User: The target is an antibiotic biosynthesis monooxygenase from a Hydrogenedentes bacterium.

Target sequence: MISVIAKIPLQEGKADEFTEAFKEVAKGVATEEGNFLYSLNFSKKEPDLAVIMERYQDKEALGVHSESDHYKAFGPRIKDLVAGPPEVVIMKEIIVA

Starting minibinder: SRVVEEYERTLDELAREVETARGAEVSEEVLSRIRDAIVKASAMLNEAPLPPRLEREIGRVLRELEELKAEAKERLREARAAQ

The predicted pose of the binder on its target:
Amino acid sequence: MISVIAKIPLQEGKADEFTEAFKEVAKGVATEEGNFLYSLNFSKKEPDLAVIMERYQDKEALGVHSESDHYKAFGPRIKDLVAGPPEVVIMKEIIVA
Amino acid sequence: SRVVEEYERTLDELAREVETARGAEVSEEVLSRIRDAIVKASAMLNEAPLPPRLEREIGRVLRELEELKAEAKERLREARAAQ
Repeated sequence: MISVIAKIPLQEGKADEFTEAFKEVAKGVATEEGNFLYSLNFSKKEPDLAVIMERYQDKEALGVHSESDHYKAFGPRIKDLVAGPPEVVIMKEIIVA
Repeated sequence: SRVVEEYERTLDELAREVETARGAEVSEEVLSRIRDAIVKASAMLNEAPLPPRLEREIGRVLRELEELKAEAKERLREARAAQ
């Protein structure tokens, strides 16, 4: 299985608006047969850094997510909320307890 | 700016992935690298505010990666059929 971490820097004070946009894309992601996790996280230390944690069956399933209509609709909702480029780390899961 | 420099660095990395894939013998590893690059380019286009120039350049790189993916998949299919 594949794990993904996407770190998205937000403009100051935009976390609530980003969260609303995330709720919508998450509804679409819930229909993806190959997705097993799609969560939005913020740490106390970095309240303006959105961290999305994702799990997929394989890289093909991740590609399906990237090409999906719900993901493409997410972009316009967040373009005015983000402050810079996303950092995307794609990883093979080695051990899961 | 620092933000623009970070975008350009990511674009340069994606462009290098294109060149590496063009020069490599087809393999599942090469296909996997192409797929990763496509996801990263798509995230840049979908999740970042880009100046028009960078949007065009990343879009061009994404199209090249999609073509390389299609070619790699076809060549891998042909190699398996020849076994």

Expert: All structures and outcomes here are computed rather than measured, with each mutation's effect inferred from how a prediction model scores the interface.

User: The first round makes A48→L and P49→A in the binder loop after helix 2. What happens?

Expert: The pair is far inferior by the score, so the starting design remains the template, the best design so far. A48 grazes the target around V82 and P49 rests against that residue, but the variant cannot be placed confidently. Either mutation could be responsible.

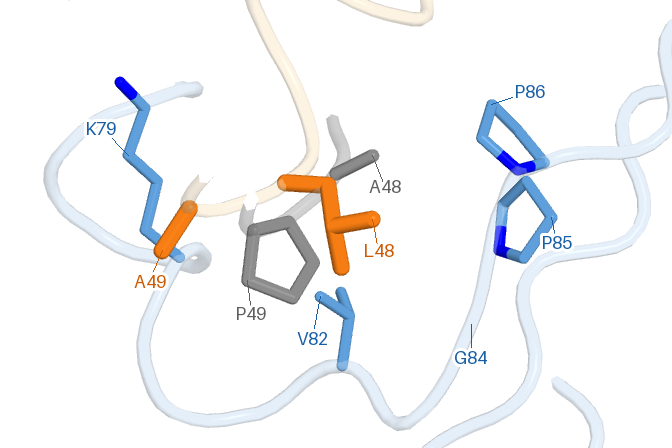
A48→L and P49→A near target K79, V82 and G84–P86, with old side chains gray, new ones orange and target residues blue. Each close-up shows one of several predicted models, with close polar atoms joined by dashes; the text follows the consensus of the predictions, so the two can differ.

User: What about N46→S in helix 2?

Expert: It is predicted to be very harmful. N46 lies against target Y71 and hydrogen-bonds to its backbone. Serine gives no reliable pose, perhaps because it is too short to do the same.

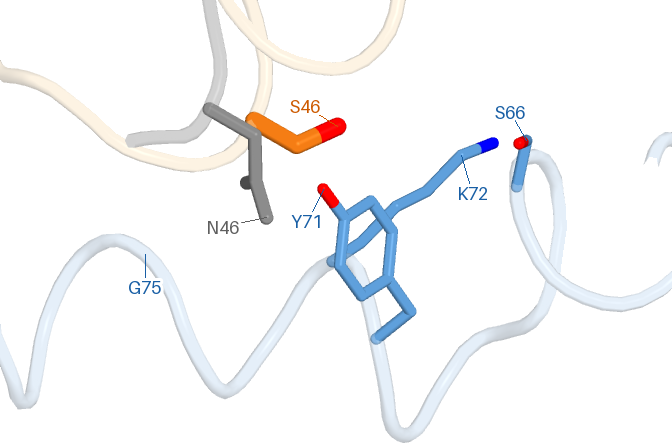
N46→S beside target Y71, K72 and G75.

User: And D36→Q with V39→I, in the same helix?

Expert: Together they are far inferior by the score. D36 forms a salt bridge with target K59 and touches I90, while V39 sits against target L62 and I90. The variant's placement is uncertain, and lost charge cannot be separated from added bulk as the cause.

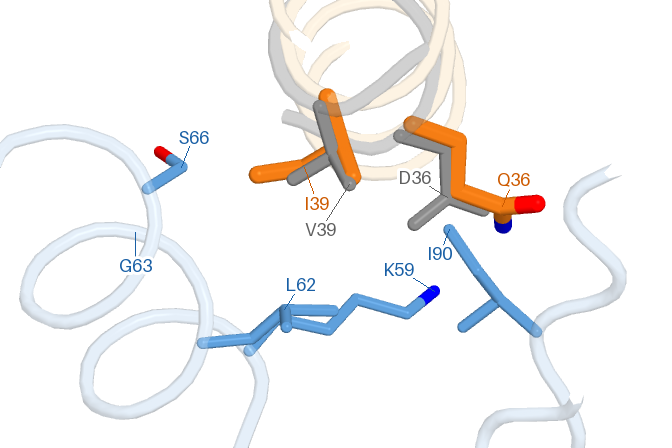
D36→Q and V39→I near target K59, L62 and I90.

User: How does P49→K fare in the loop?

Expert: It is far superior by the score and becomes the template. Proline's contact with target V82 gives way to a salt bridge with target D80, a charge pairing that plausibly anchors the loop. Binder M44 also gains contact with target P86, and binder E47 with target I8.

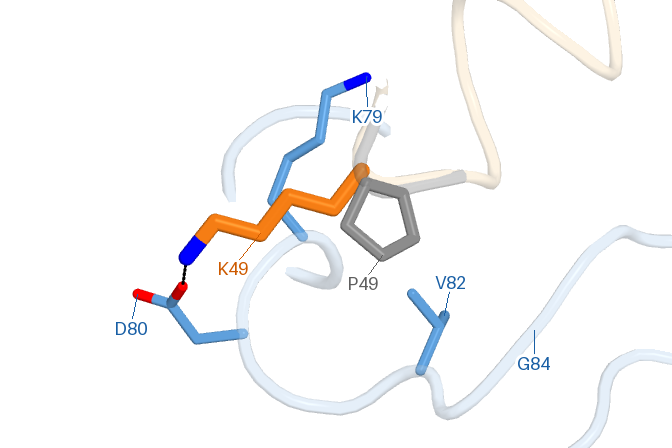
P49→K beside target D80 and V82.

User: What does E6→R do in helix 1?

Expert: The score is about level, so E6 stays. Both side chains lean on target P85, suggesting that charge matters little here.

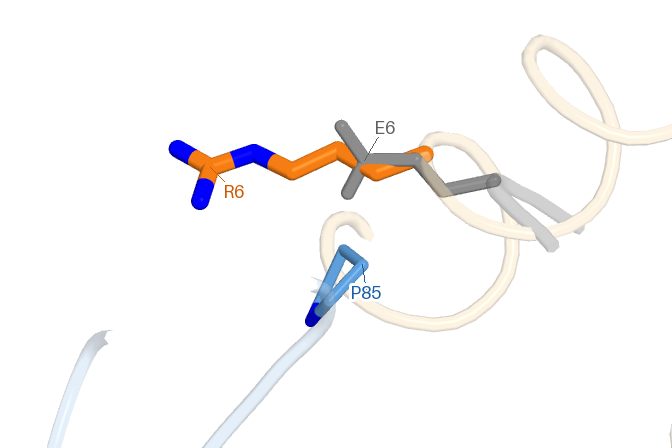
E6→R beside target P85.

User: And Y7→R next door?

Expert: This one is predicted to be severely harmful. Y7 covers target G84 and P85, whereas arginine leaves no dependable pose. A charged group may be poorly suited to that uncharged loop surface.

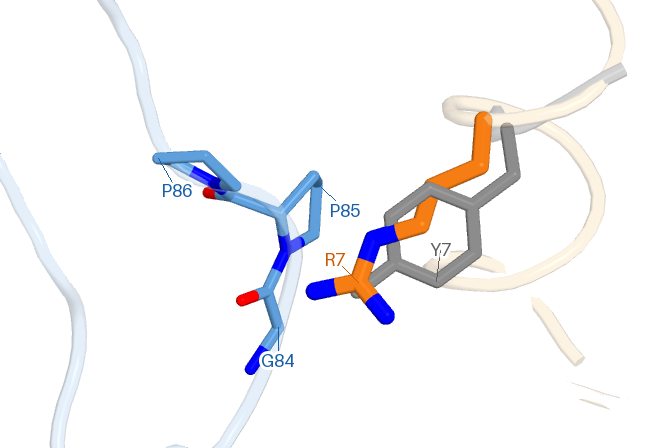
Y7→R, laid onto the earlier design's pose, near target G84, P85 and P86.

User: What comes of D36→Y with S42→W in helix 2?

Expert: The result is far inferior by the score. D36 pairs with target K59 and S42 only brushes target S66 and Y71, but the variant has no convincing placement. Losing the salt bridge or accommodating two large rings could explain it.

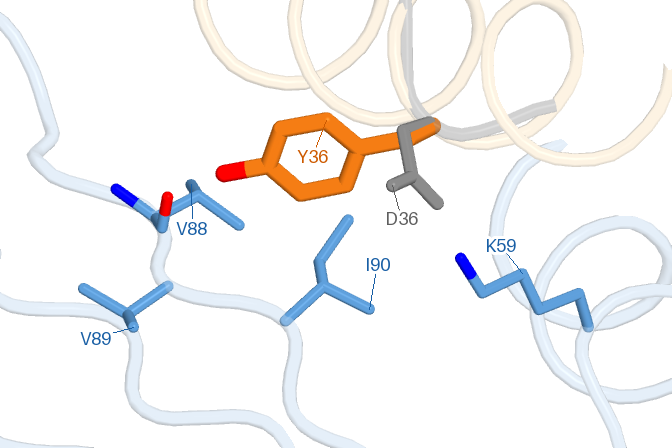
D36→Y, laid onto the earlier design's pose, near target K59, V88 and I90.

User: How about V39→L with K40→W?

Expert: They are predicted to be very harmful together. V39 meets target L62 and I90, and K40 skims target V88 and I90. The variant's pose is unresolved. Crowding is possible, though neither mutation is tested alone.

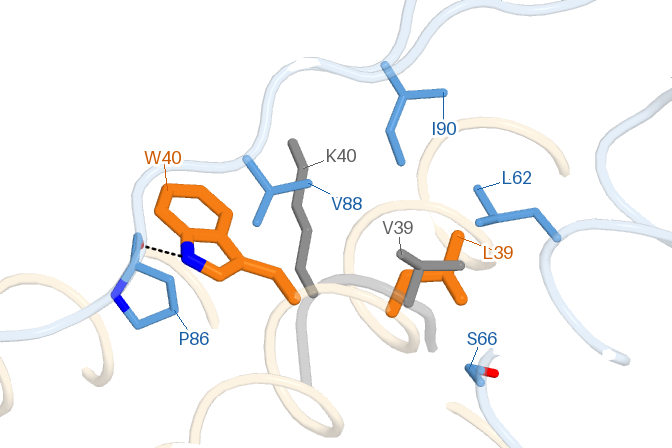
V39→L and K40→W near target L62, V88 and I90.

User: What if Y7→T accompanies E47→R?

Expert: By the score, that is far inferior. Y7 covers target G84 and P85, while E47 nestles among target I8, Y71, I78 and P86, hydrogen-bonding to Y71. No trustworthy pose remains. Arginine may fit that largely hydrophobic pocket badly, but threonine could also be responsible.

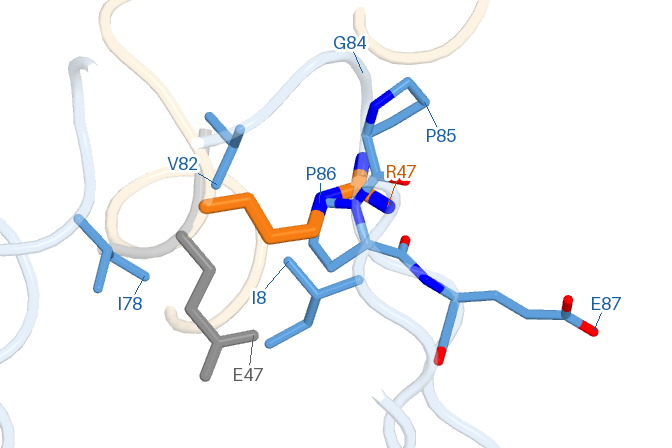
E47→R, laid onto the earlier design's pose, near target I8, I78 and P86.

User: Does A43→V in helix 2 change anything?

Expert: It is predicted to be harmless, without benefit, so A43 stays. Valine makes firmer contact with target P86 and V88 than alanine does, but binder E47 loses touch with target I8 and P86. Those effects may cancel.

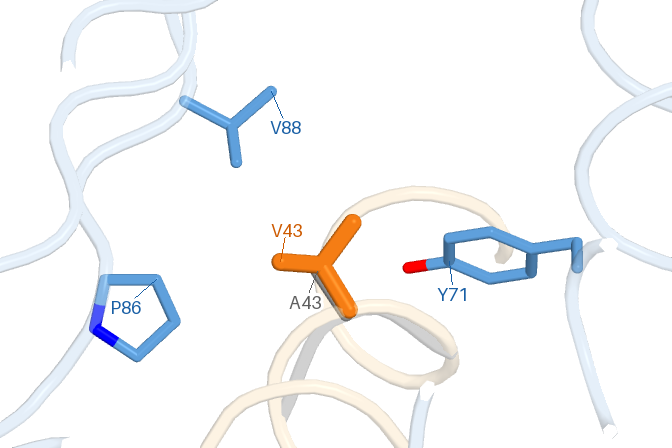
A43→V beside target Y71, P86 and V88.

User: What about E6→F?

Expert: The score hardly moves, and the template stands. Phenylalanine rests on target P85 just as glutamate does, so the ring finds no additional partner.

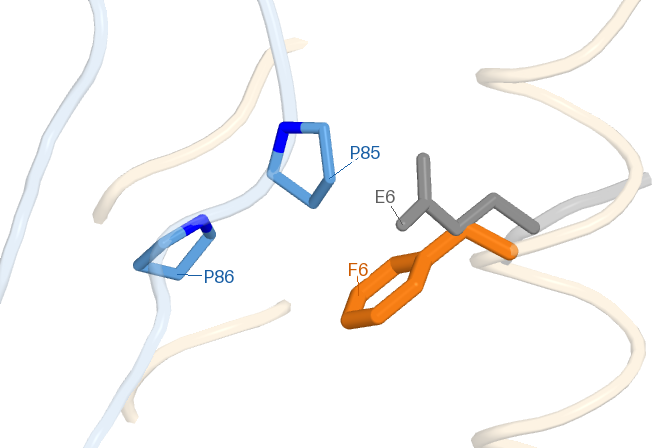
E6→F near target P85 and P86.

User: And E47→L in helix 2?

Expert: Leucine is superior by the score and joins the template. It keeps contact with target Y71, I78 and P86 and adds F74. The hydrogen bond to Y71 and the contact with I8 disappear, as does a backbone hydrogen bond from binder A48 to target K79. Replacing a charge with a nonpolar side chain in this hydrophobic pocket probably outweighs those losses.

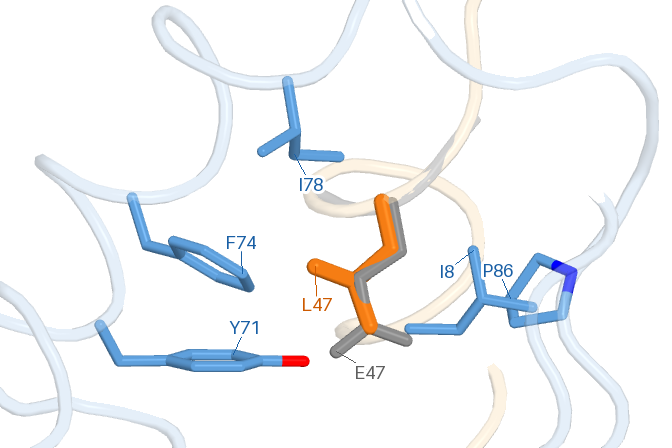
E47→L among target I8, Y71, F74, I78 and P86.

User: What does E66→R do in helix 3?

Expert: It is neutral by the score and is not kept. A like-charge encounter with target E67 becomes a salt bridge, which looks favorable, so the contacts do not explain the flat result.

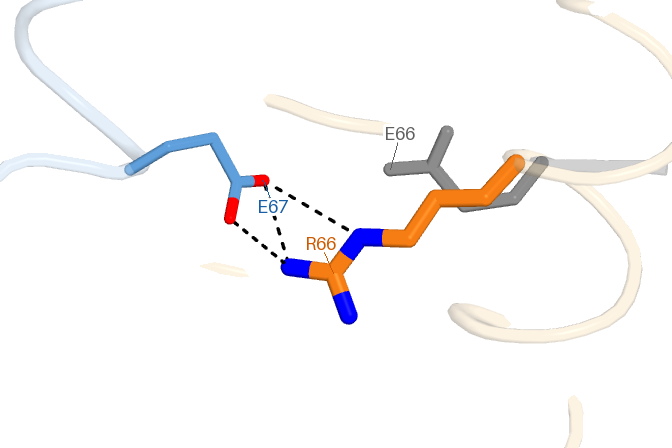
E66→R beside target E67.

User: And E19→A in helix 1?

Expert: The prediction is that it is harmless but no help, so E19 remains. Neither side chain makes lasting contact with the target.

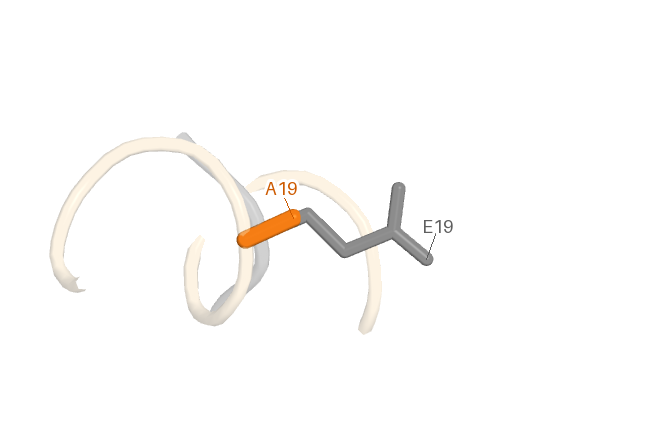
E19→A, with no target residue close enough to draw.

User: How do R35→M in helix 2 and L54→I in helix 3 fare?

Expert: They are predicted to be helpful, and both enter the template. Arginine only grazes target K59 and E60, whereas methionine settles against them, and binder K73 gains a salt bridge with target E60. Removing a positive charge near K59 may help. Position 54 has no stable target contact with either residue, but its contribution cannot be excluded.

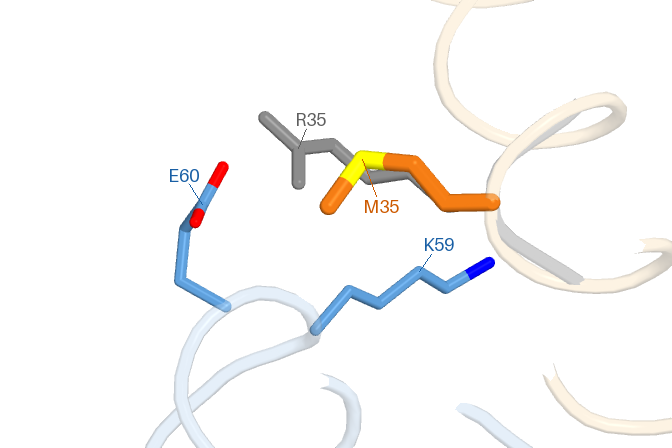
R35→M beside target K59 and E60.

User: What happens with N46→R?

Expert: It is inferior by the score, so N46 stays. Arginine still touches target Y71 but loses the backbone hydrogen bond and brings its positive charge against target K72. Binder M44 also loses contact with target P86. Taken with the serine result, this suggests that asparagine's length and neutral amide suit the site.

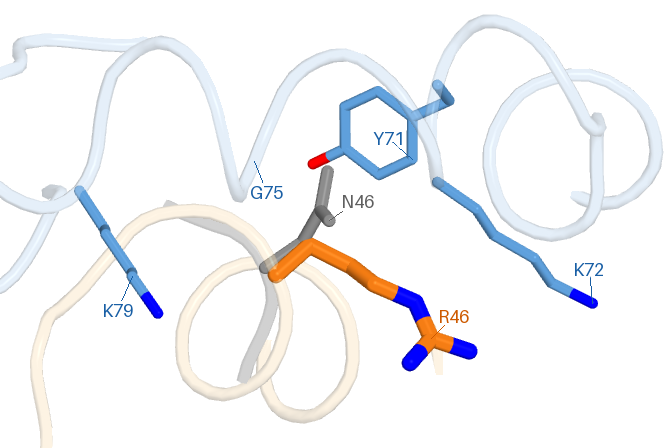
N46→R near target Y71 and K72.

User: And Y7→V?

Expert: Valine is predicted to be harmless, though no better, and Y7 is retained. It gives up target G84 but keeps P85. On this template the ring appears dispensable, and nonpolar contact may be enough.

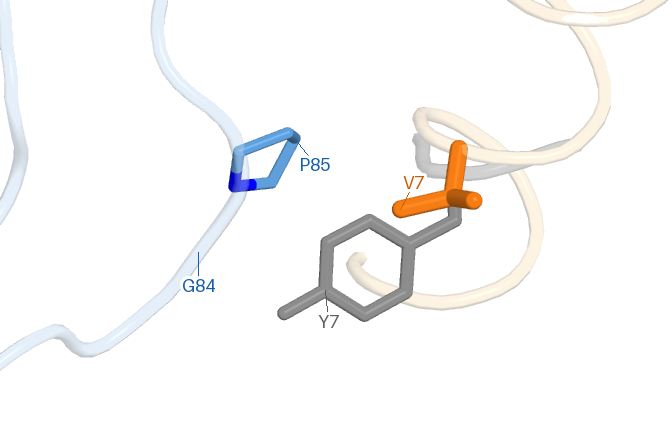
Y7→V beside target G84 and P85.

User: What about V3→L in helix 1 with K69→S in helix 3?

Expert: The score is essentially unchanged, and neither is adopted. Leucine, like valine, only skims target A83, G84 and P85, while serine drops lysine's faint contact with target E67. Both positions appear peripheral.

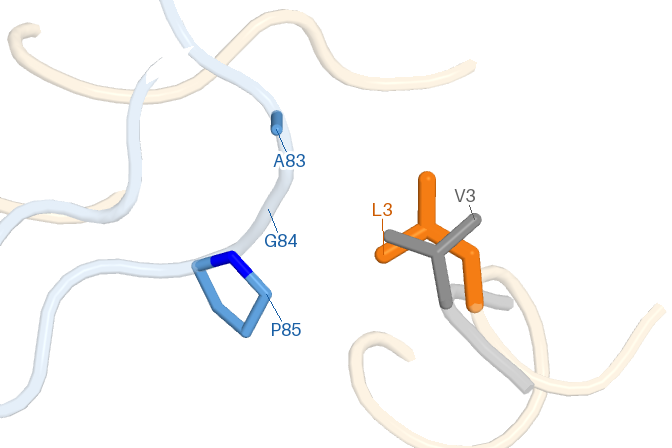
V3→L near target A83, G84 and P85.

User: Which design is best overall?

Expert: The one carrying R35→M, E47→L, P49→K and L54→I. It is far superior to the start by the score, with a confidently predicted interface.

Final sequence: SRVVEEYERTLDELAREVETARGAEVSEEVLSRIMDAIVKASAMLNLAKLPPRIEREIGRVLRELEELKAEAKERLREARAAQ

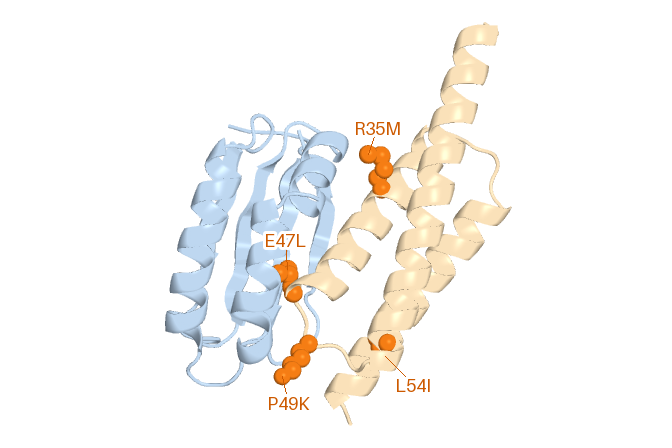
The final complex, with the target pale blue, the binder pale orange and side chains that differ from the start as orange spheres.

User: What does this target want from a binder?

Expert: The predictions favor an interface carried by binder helix 2 and the following loop. Position 47 suits a nonpolar side chain: in the final model, leucine contacts target I8, Y71, F74, I78 and P86. Beside it, asparagine at 46 hydrogen-bonds to the backbone of target Y71, and lysine at 49 pairs with target D80. Binder M44 rests on target P85 and P86, and the backbone of binder L45 hydrogen-bonds to target K79.

Further along the helix, the favored arrangement has binder D36 pairing with target K59, binder V39 against target L62 and I90, and binder M35 against target K59 and E60, although these positions are only ever changed alongside others. In helix 1, tyrosine or valine at 7 serves to cover target P85, while position 6 tolerates either charge or a ring.

The predictions argue against arginine at 7 and against serine or arginine at 46. More tentatively, because the evidence comes from paired mutations, they disfavor removing the charge at 36, adding bulk at 39, 40, 42 or 48, and placing arginine at 47. An extra contact alone does not ensure better predicted binding, as V43 and R66 show.